# Antibody mutations against a MYND-type domain-containing protein

The target is a MYND-type domain-containing protein from Agaricomycetidae: MGKITDAEEQLKKAVSVRMENGPAYDAAVSVENLGQVHEVKGDLEEARRVRLSHPADIMVCGNYDCPGETFDRSQLLACSGCQSAFYCGRACQVKDWRARHKTFCKKRT

The starting antibody Fv and first reference, numbered sequentially along each chain: VH: EVKLEESGGGLVQPGGSMKLSCAASGFSLNKVQVDWVRQSPEKGLEWVAEIEKKSFDYATNYAESVKGRFTISRDDSRSVVYLQMNNLKPEDTGIYYCTGVDFKYWGQGTTLTVSS VL: DIVLTQSPASLAVSLGQRATISCRASESVTVGSLIFLNWFQQKAGQPPKFLIYAGSNLQSGVPARFSGSGSGTDFSLIIHPVEEDDTAVYFCQQATPDTITFGGGTKLEIK

In silico complex, binder last:
């Protein structure tokens, strides 16, 4: 619990700094990492809010192994269960499901 | 506004060739997979081919019925996808749609008629 | 290939009533809880329009009178109440990462 809270605080700082000064890709990765911290905490609505709260073209695919690109929302698919994780294609969605997301996903109501 | 527009359809004799184009406006295709889907009265909607984005090495896949005869390609600088169709058969007759972002966006279609 | 069998092939429904369209897959179209079964509407002279993704999720701008349900191999599209504008052919589609196939379509007419 304390390690997750420390990670969340550091990622919030990284998002703030990188949005102002860093490359768009680094900022987008920090936002995605923060979204994943909220998933680990079981707060899928906050994970969704964080991933969607920043300017267009500053999102990344949720699959860790996906090649490094930034996307806008119109280019990404939402997880059909929780609608809180985003992917550049079905293959990446299935990979992330199997590797990580299945543990955290809950149907959105 | 996102729009896809197919062009290049028409009448062709069996054994002939035709090249279709799919042009995007309102967004760039360079970060999305594009698919071709055709429609005929006899077979309904039938997936034809796909081409991945650059980061996935433009990987392609084809329906078995067109493999070896059709080639999908893309020019990301022009935001256009192509379908080269060779050795056309009457069974290839139909309306050809391009579609993107996991079938979210569709063009209006272009009609191919293969008839002697 | 995964075969999608729609039923009925056509139906006529009175305005305001319920229309139910079935789609059955020859194999499961799920990976865990992820569903790869979609629904499309096609009006005469138009391309297909995406209605429902992943079994039950409405695309943006689709009226709430459309709903989808099902899992595994059995899926349904429900339209209630049916309106004049719903005259169309409805297709199910599976888009698992390996293959993409469509159902044969169901024509809905309003009496």
């Amino acid at each position: 619990m304390g390690k997750i809270t420390d990670a969340e605080e550091q990622l919030k700082k990284a998002v703030s700094v990188r949005m102002e000064n860093g490359p768009a890709y680094d900022a987008a990765v920090s936002v995605e990492n923060l979204g994943q911290v909220h998933e680990v905490k079981g707060d899928l609505e906050e994970a969704r809010r964080v991933r969607l709260s920043h300017p267009a073209d500053i999102m990344v695919c949720g699959n860790y192994d996906c090649p490094g690109e930034t996307f806008d929302r119109s280019q990404l698919l939402a997880c059909s269960g929780c609608q809180s994780a985003f992917y550049c294609g079905r293959a990446c969605q299935v990979k992330d499901w199997r590797a990580r997301h299945k543990t955290f996903c809950k149907k959105r109501t | 506004e996102v729009k896809l527009e197919e062009s290049g359809g028409g009448l062709v004799q069996p054994g002939g060739s035709m090249k279709l184009s799919c042009a995007a406006s309102g967004f760039s295709l360079n970060k999305v997979q594009v698919d071709w889907v055709r429609q005929s009265p006899e077979k309904g909607l039938e997936w034809v081919a796909e081409i991945e984005k650059k980061s996935f090495d433009y990987a392609t896949n084809y329906a078995e019925s067109v493999k070896g005869r059709f080639t999908i390609s893309r020019d990301d600088s022009r935001s256009v996808v192509y379908l080269q169709m060779n050795n056309l058969k009457p069974e290839d007759t139909g309306i050809y749609y391009c579609t993107g972002v996991d079938f979210k966006y569709w063009g209006q279609g272009t009609t191919l008629t293969v008839s002697s | 290939d995964i075969v999608l069998t729609q039923s009925p092939a056509s139906l006529a429904v009175s305005l305001g009533q319920r229309a139910t369209i079935s789609c059955r897959a020859s194999e499961s179209v799920t990976v865990g809880s992820l569903i790869f079964l979609n629904w499309f509407q096609q009006k005469a002279g138009q391309p297909p329009k995406f209605l429902i993704y992943a079994g039950s999720n409405l695309q943006s701008g689709v009226p709430a009178r459309f709903s989808g349900s099902g899992s595994g191999t059995d899926f349904s599209l429900i339209i209630h109440p049916v309106e004049e504008d719903d005259t169309a052919v409805y297709f199910c589609q599976q888009a698992t990462p390996d293959t993409i196939t469509f159902g044969g379509g169901t024509k809905l007419e309003i009496k």

All structures and binding effects here are computed, and none has been tested experimentally.

## Trial 1: light-chain S33Q

Is the S33Q variant predicted to bind more strongly or more weakly than the reference?

Result: Neither, about on par. In CDR-L1, serine and the longer glutamine both rest against target Trp97, so the extra reach finds no new partner. Ser33 stays.

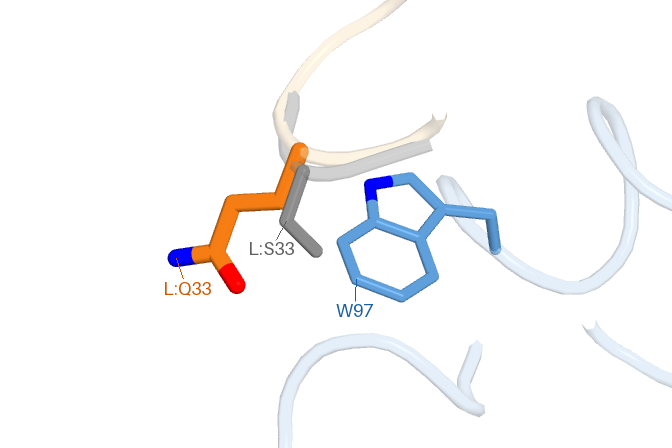
Light-chain S33Q beside target Trp97, with the old side chain gray, the new one orange and the target blue. Each close-up shows one of several predicted models, with close polar atoms joined by dashes; some don't hold up in repeat predictions, and the text doesn't count them.

## Trial 2: heavy-chain D102G

What is the expected binding outcome of D102G?

Result: Likely impaired. Asp102 in CDR-H3 lies against target Leu77 and Arg90 and forms a salt bridge with the arginine. The glycine variant cannot be placed reliably on the target, plausibly because both charge pairing and packing are gone. Asp102 stays.

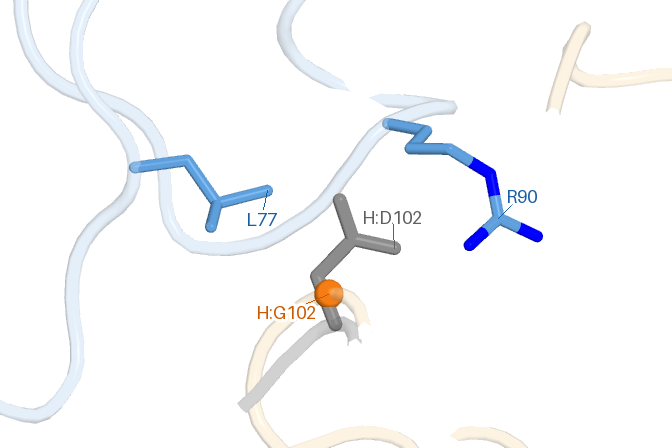
Heavy-chain D102G with target Leu77 and Arg90.

## Trial 3: light-chain N57Y

Is modeled binding tighter or looser after N57Y?

Result: Tighter. Asn57 in CDR-L2 hydrogen-bonds to target Gln83 and the Ser80 backbone. Tyrosine instead bonds to the target backbone at Gly81 and Arg108 while lying against Gln83 and Arg108. Light-chain Ser33, Ile35 and Tyr53 also gain hydrogen bonds. A broad ring with a polar tip seems to suit these target loops, and N57Y joins the reference.

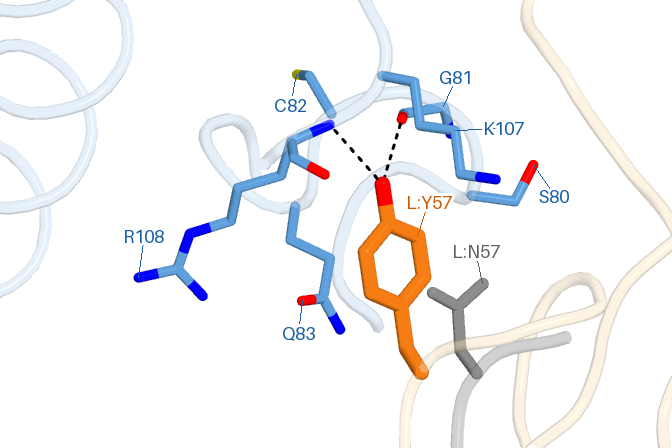
Light-chain N57Y with target Ser80, Gly81, Gln83 and Arg108.

## Trial 4: heavy-chain Y105L

Does Y105L raise, lower or preserve predicted binding?

Result: Lowers it. Tyr105 in CDR-H3 only grazes target Ser74, and leucine makes no lasting contact. So small a difference does not readily explain the loss. Tyr105 stays.

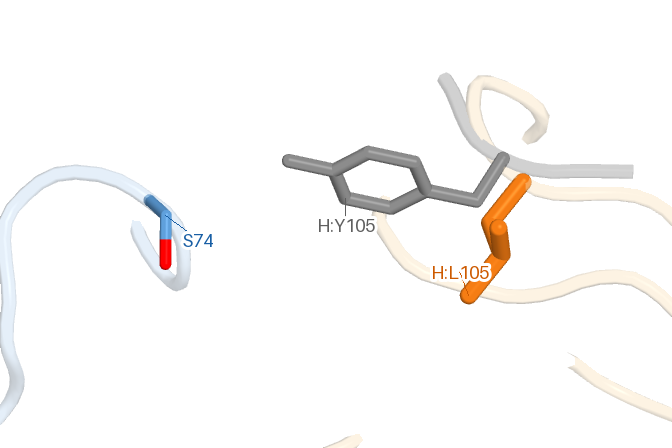
Heavy-chain Y105L with target Ser74.

## Trial 5: light-chain Y57R

Is Y57R expected to compromise recognition of the target?

Result: Yes, it is. Arginine keeps the bonds to the target backbone at Gly81 and Arg108 and adds one at Ser80, but loses the packing against Arg108. The hydrogen bonds gained by light-chain Ser33, Ile35 and Tyr53 also disappear, although Tyr53 finds target Gln83. The rigid ring may seat this region better than a flexible, charged chain. Tyr57 stays.

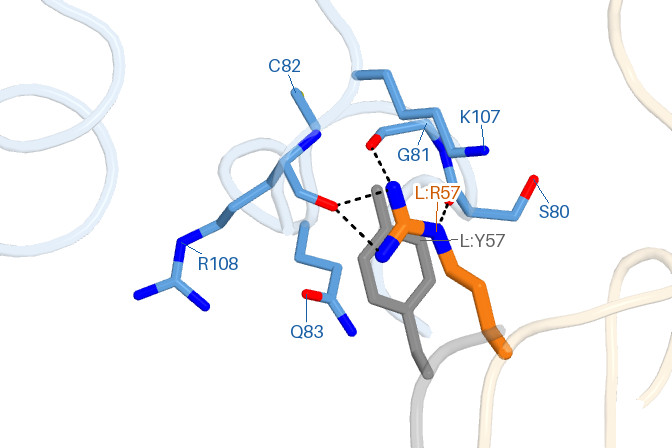
Light-chain Y57R with target Ser80, Gly81, Gln83 and Arg108.

## Trial 6: light-chain V31L

What is the net effect of V31L on computed binding?

Result: A net gain. Valine in CDR-L1 hardly reaches target Trp97, whereas leucine settles against both Val94 and Trp97. Its extra length probably covers more of this hydrophobic helix face. V31L is carried forward.

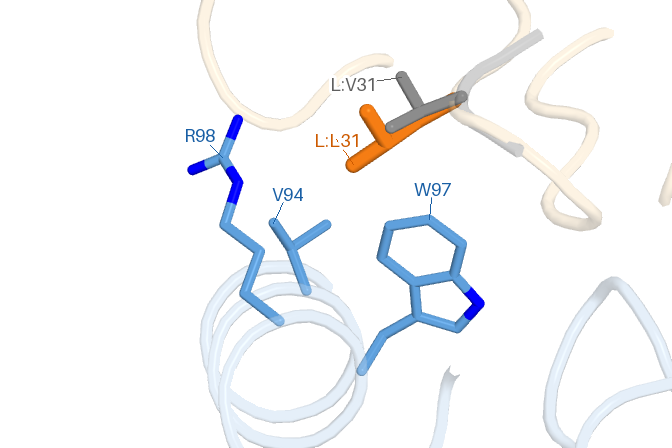
Light-chain V31L with target Val94, Trp97 and Arg98.

## Trial 7: heavy-chain K53R

Is the K53R variant a stronger or weaker predicted binder than the reference?

Result: Stronger. Lys53 in CDR-H2 contacts target Cys88. Arginine keeps that contact, adds target Phe71 and forms a salt bridge with Glu69. Both side chains are positive, so the advantage probably comes from arginine's reach and broad, flat tip. K53R joins the reference.

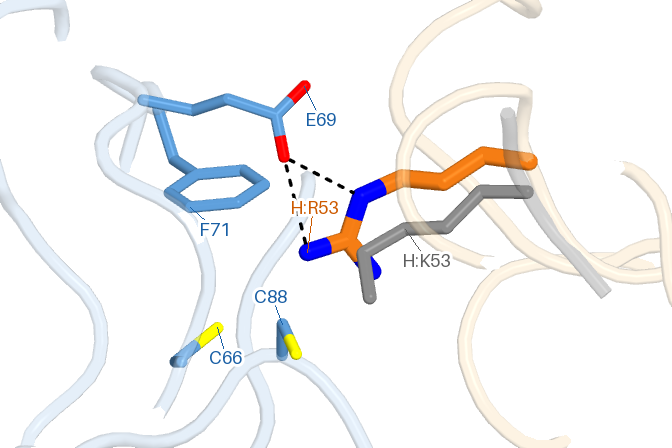
Heavy-chain K53R with target Glu69, Phe71 and Cys88.

## Trial 8: light-chain S33Q

What binding outcome is expected of S33Q in the current reference?

Result: Likely comparable. Ser33 now hydrogen-bonds to target Trp97 and touches Cys105. Glutamine keeps both, adds packing against Trp97 and bonds to the target backbone at Lys102 and Cys105. The cost of ordering and dehydrating a longer polar chain may offset these additions. Ser33 stays.

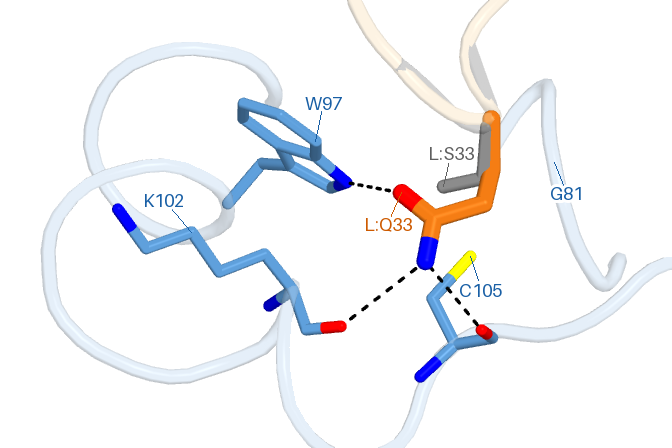
Light-chain S33Q with target Trp97, Lys102 and Cys105.

## Trial 9: light-chain P97L

Tighter or looser predicted binding after P97L?

Result: Neither, really. Pro97 in CDR-L3 sits against target Arg90 and Val94. Leucine also reaches target Ala91, while light-chain Tyr57 loses its packing against target Gly81, perhaps an even trade. Pro97 stays.

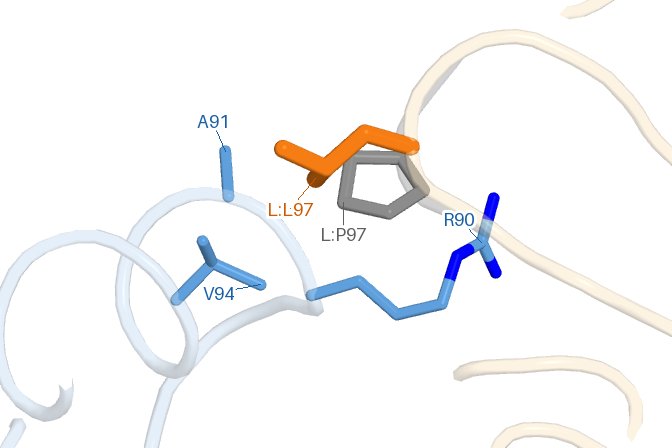
Light-chain P97L with target Arg90, Ala91 and Val94.

## Trial 10: light-chain G32Y

Consider G32Y. Does it raise, lower or preserve modeled binding?

Result: Lowers it sharply. Gly32 in CDR-L1 just brushes target Trp97, and the tyrosine variant finds no dependable binding position. The ring may lack room, or the loop may need a backbone shape that favors glycine. Gly32 stays.

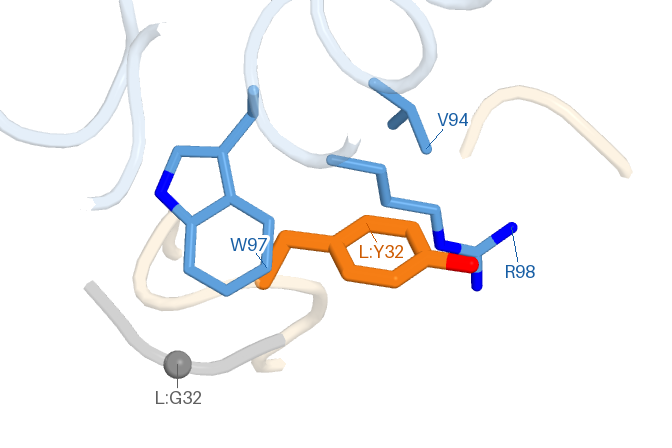
Light-chain G32Y laid onto the earlier design's pose, with target Val94, Trp97 and Arg98.

## Trial 11: heavy-chain V32H

Does V32H compromise predicted recognition?

Result: Yes, severely. Val32 in CDR-H1 rests against target Gln75, and histidine reaches Phe71 as well. However, hydrogen bonds from heavy-chain Ser28 to target Gln75 and from heavy-chain Lys31 to target Thr70 are lost, as is light-chain Leu34's contact with target Val94. The larger ring may displace its neighbors. Val32 stays.

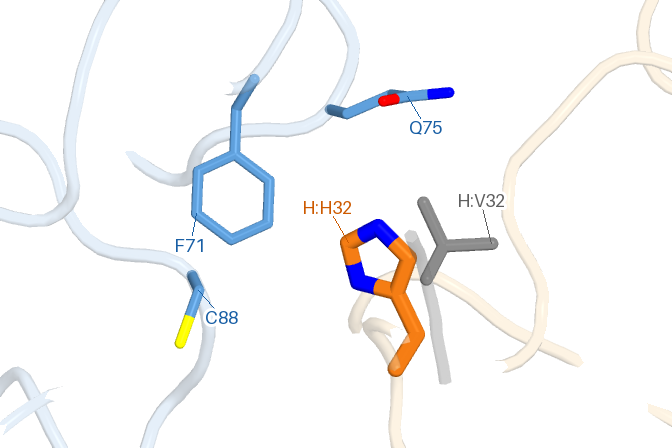
Heavy-chain V32H with target Phe71, Gln75 and Cys88.

## Trial 12: light-chain T96K

What net effect on binding is computed for T96K?

Result: No net effect. Thr96 in CDR-L3 hydrogen-bonds through its backbone to target Arg90. Lysine only skims that arginine, and light-chain Ile100 loses contact with it. The contacts do not explain why this is tolerated. Thr96 stays.

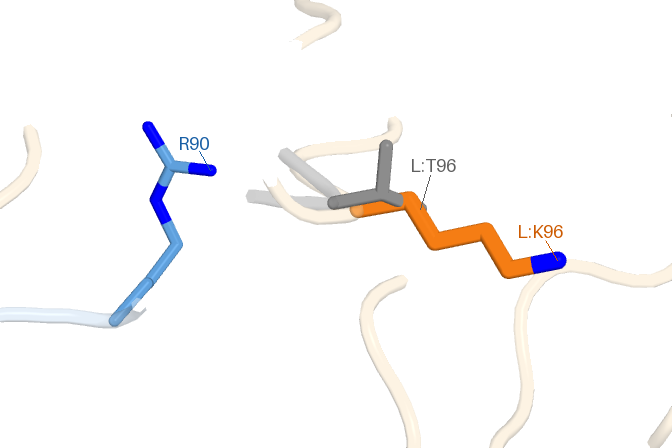
Light-chain T96K with target Arg90.

## Trial 13: heavy-chain Y105P, light-chain I35V and F36V

Is the variant combining Y105P, I35V and F36V a stronger or weaker predicted binder?

Result: Far weaker. In the reference, heavy-chain Tyr105 grazes target Ser74, while in CDR-L1 the Ile35 backbone bonds to target Ser80 and Phe36 meets target Val94. The variant yields no trustworthy complex. Proline could distort CDR-H3 and the smaller valines could leave gaps, but no single mutation can be blamed. None is kept.

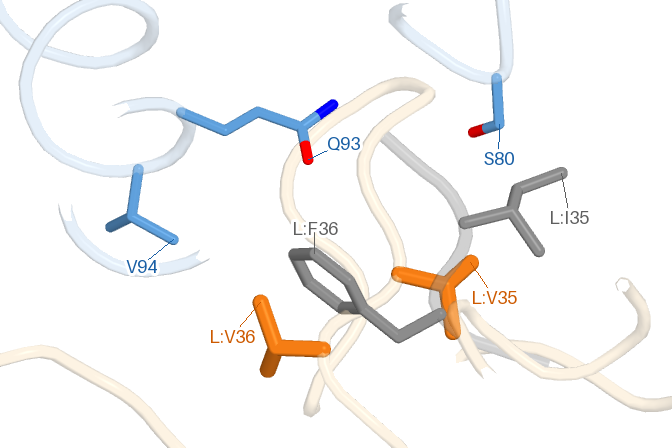
Light-chain F36V and I35V with target Ser80, Gln93 and Val94.

## Trial 14: light-chain G32L

What is the expected binding outcome of G32L?

Result: Likely impaired, by a wide margin. Glycine lies lightly against target Trp97, while the leucine variant cannot be positioned with confidence. Aromatic and aliphatic replacements fare alike, suggesting a need for glycine's small size or backbone freedom. Gly32 stays.

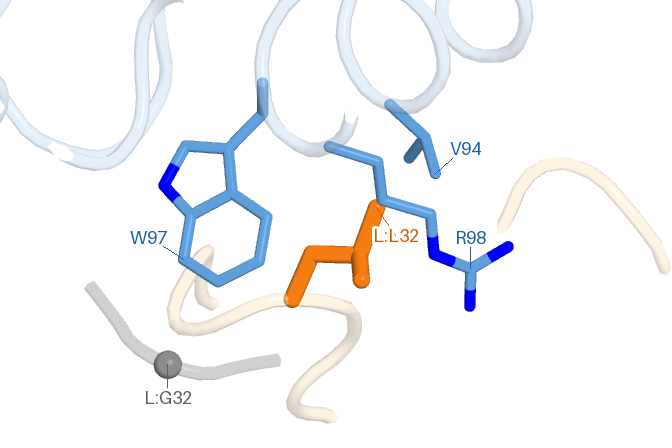
Light-chain G32L laid onto the earlier design's pose, with target Val94, Trp97 and Arg98.

## Trial 15: heavy-chain R53Y

Is computed binding tighter or looser after R53Y?

Result: Looser. Tyrosine preserves contact with target Phe71 and Cys88 but gives up the salt bridge to Glu69, which also loses its hydrogen bond from heavy-chain Ser55. Packing alone apparently cannot replace the charge pair. Arg53 stays.

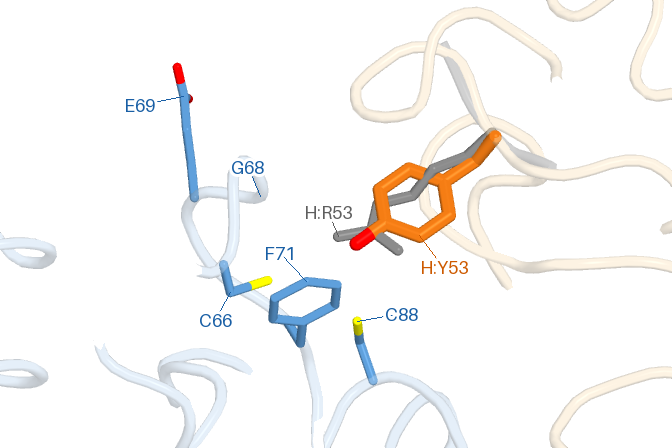
Heavy-chain R53Y with target Glu69, Phe71 and Cys88.

## Trial 16: heavy-chain K31R and F103S, light-chain S33Q

Do K31R, F103S and S33Q together compromise modeled recognition?

Result: No, it improves. In CDR-H1, Arg31 keeps lysine's contacts with target Phe71, Gln75 and the Thr70 backbone, trading the other Thr70 contacts for a salt bridge with Glu69. In CDR-H3, Phe103 scarcely meets target Arg90, and serine has no stable partner. Nearby, heavy-chain Tyr105 gains a hydrogen bond to the target Ser74 backbone.

Light-chain Gln33 again adds bonds to the target backbone at Lys102 and Cys105. S33Q alone makes little difference, which suggests a role for the heavy-chain mutations, but neither is tested separately. All three are carried forward.

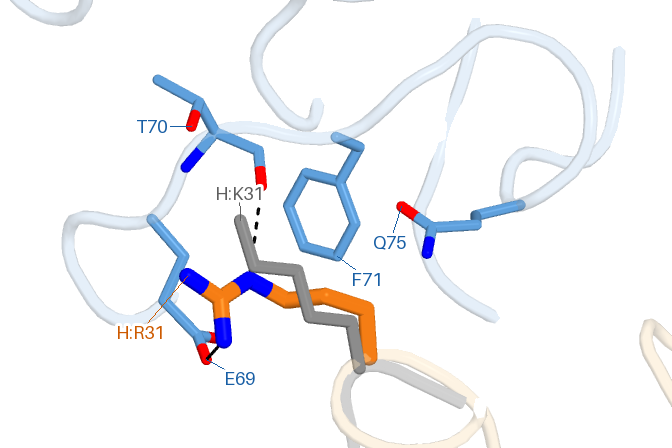
Heavy-chain K31R with target Glu69, Thr70, Phe71 and Gln75.

## Trial 17: heavy-chain F27L

What is the predicted net effect of F27L on binding?

Result: No net effect. In CDR-H1, phenylalanine and leucine both make only glancing contact with target Ser74 and Gln75, so the ring seems to add little at the interface. Phe27 stays.

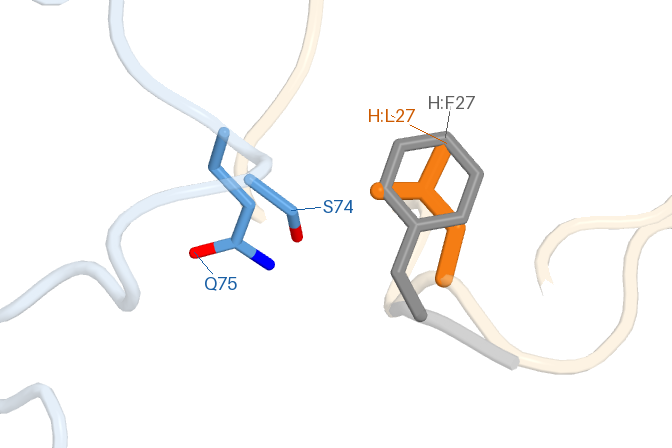
Heavy-chain F27L with target Ser74 and Gln75.

## The final design

The best design comes from trial 16 and is predicted to bind far better than the start. It carries heavy-chain K31R, K53R and F103S with light-chain V31L, S33Q and N57Y.

Its sequence: VH: EVKLEESGGGLVQPGGSMKLSCAASGFSLNRVQVDWVRQSPEKGLEWVAEIERKSFDYATNYAESVKGRFTISRDDSRSVVYLQMNNLKPEDTGIYYCTGVDSKYWGQGTTLTVSS VL: DIVLTQSPASLAVSLGQRATISCRASESVTLGQLIFLNWFQQKAGQPPKFLIYAGSYLQSGVPARFSGSGSGTDFSLIIHPVEEDDTAVYFCQQATPDTITFGGGTKLEIK

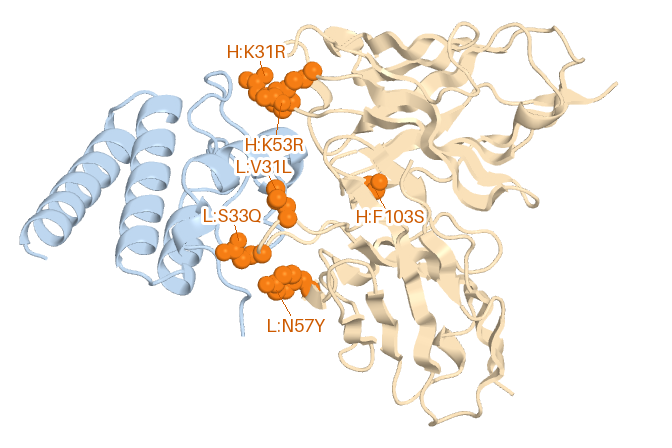
The final complex, with the target pale blue, the binder pale orange and side chains that differ from the start as orange spheres.

## What this target wants from a binder

The predictions favor complementary charges at two sites. Target Arg90 pairs with acidic heavy-chain Asp102, and target Glu69 with heavy-chain Arg53. Heavy-chain Arg31 joins the latter pair, although its individual benefit is unresolved.

They also favor hydrophobic cover for target Val94 and Trp97, provided by light-chain Leu31 alongside Leu34 and Phe36. At light-chain position 57, tyrosine's ring and hydroxyl appear to suit target Gly81, Gln83 and Arg108 better than asparagine or arginine.

The models argue against bulk at light-chain Gly32, histidine at heavy-chain Val32, leucine at heavy-chain Tyr105, and removing the charge of heavy-chain Asp102 or Arg53. Added contacts alone do not ensure better predicted binding, and they seem most useful when the surrounding hydrogen bonds survive.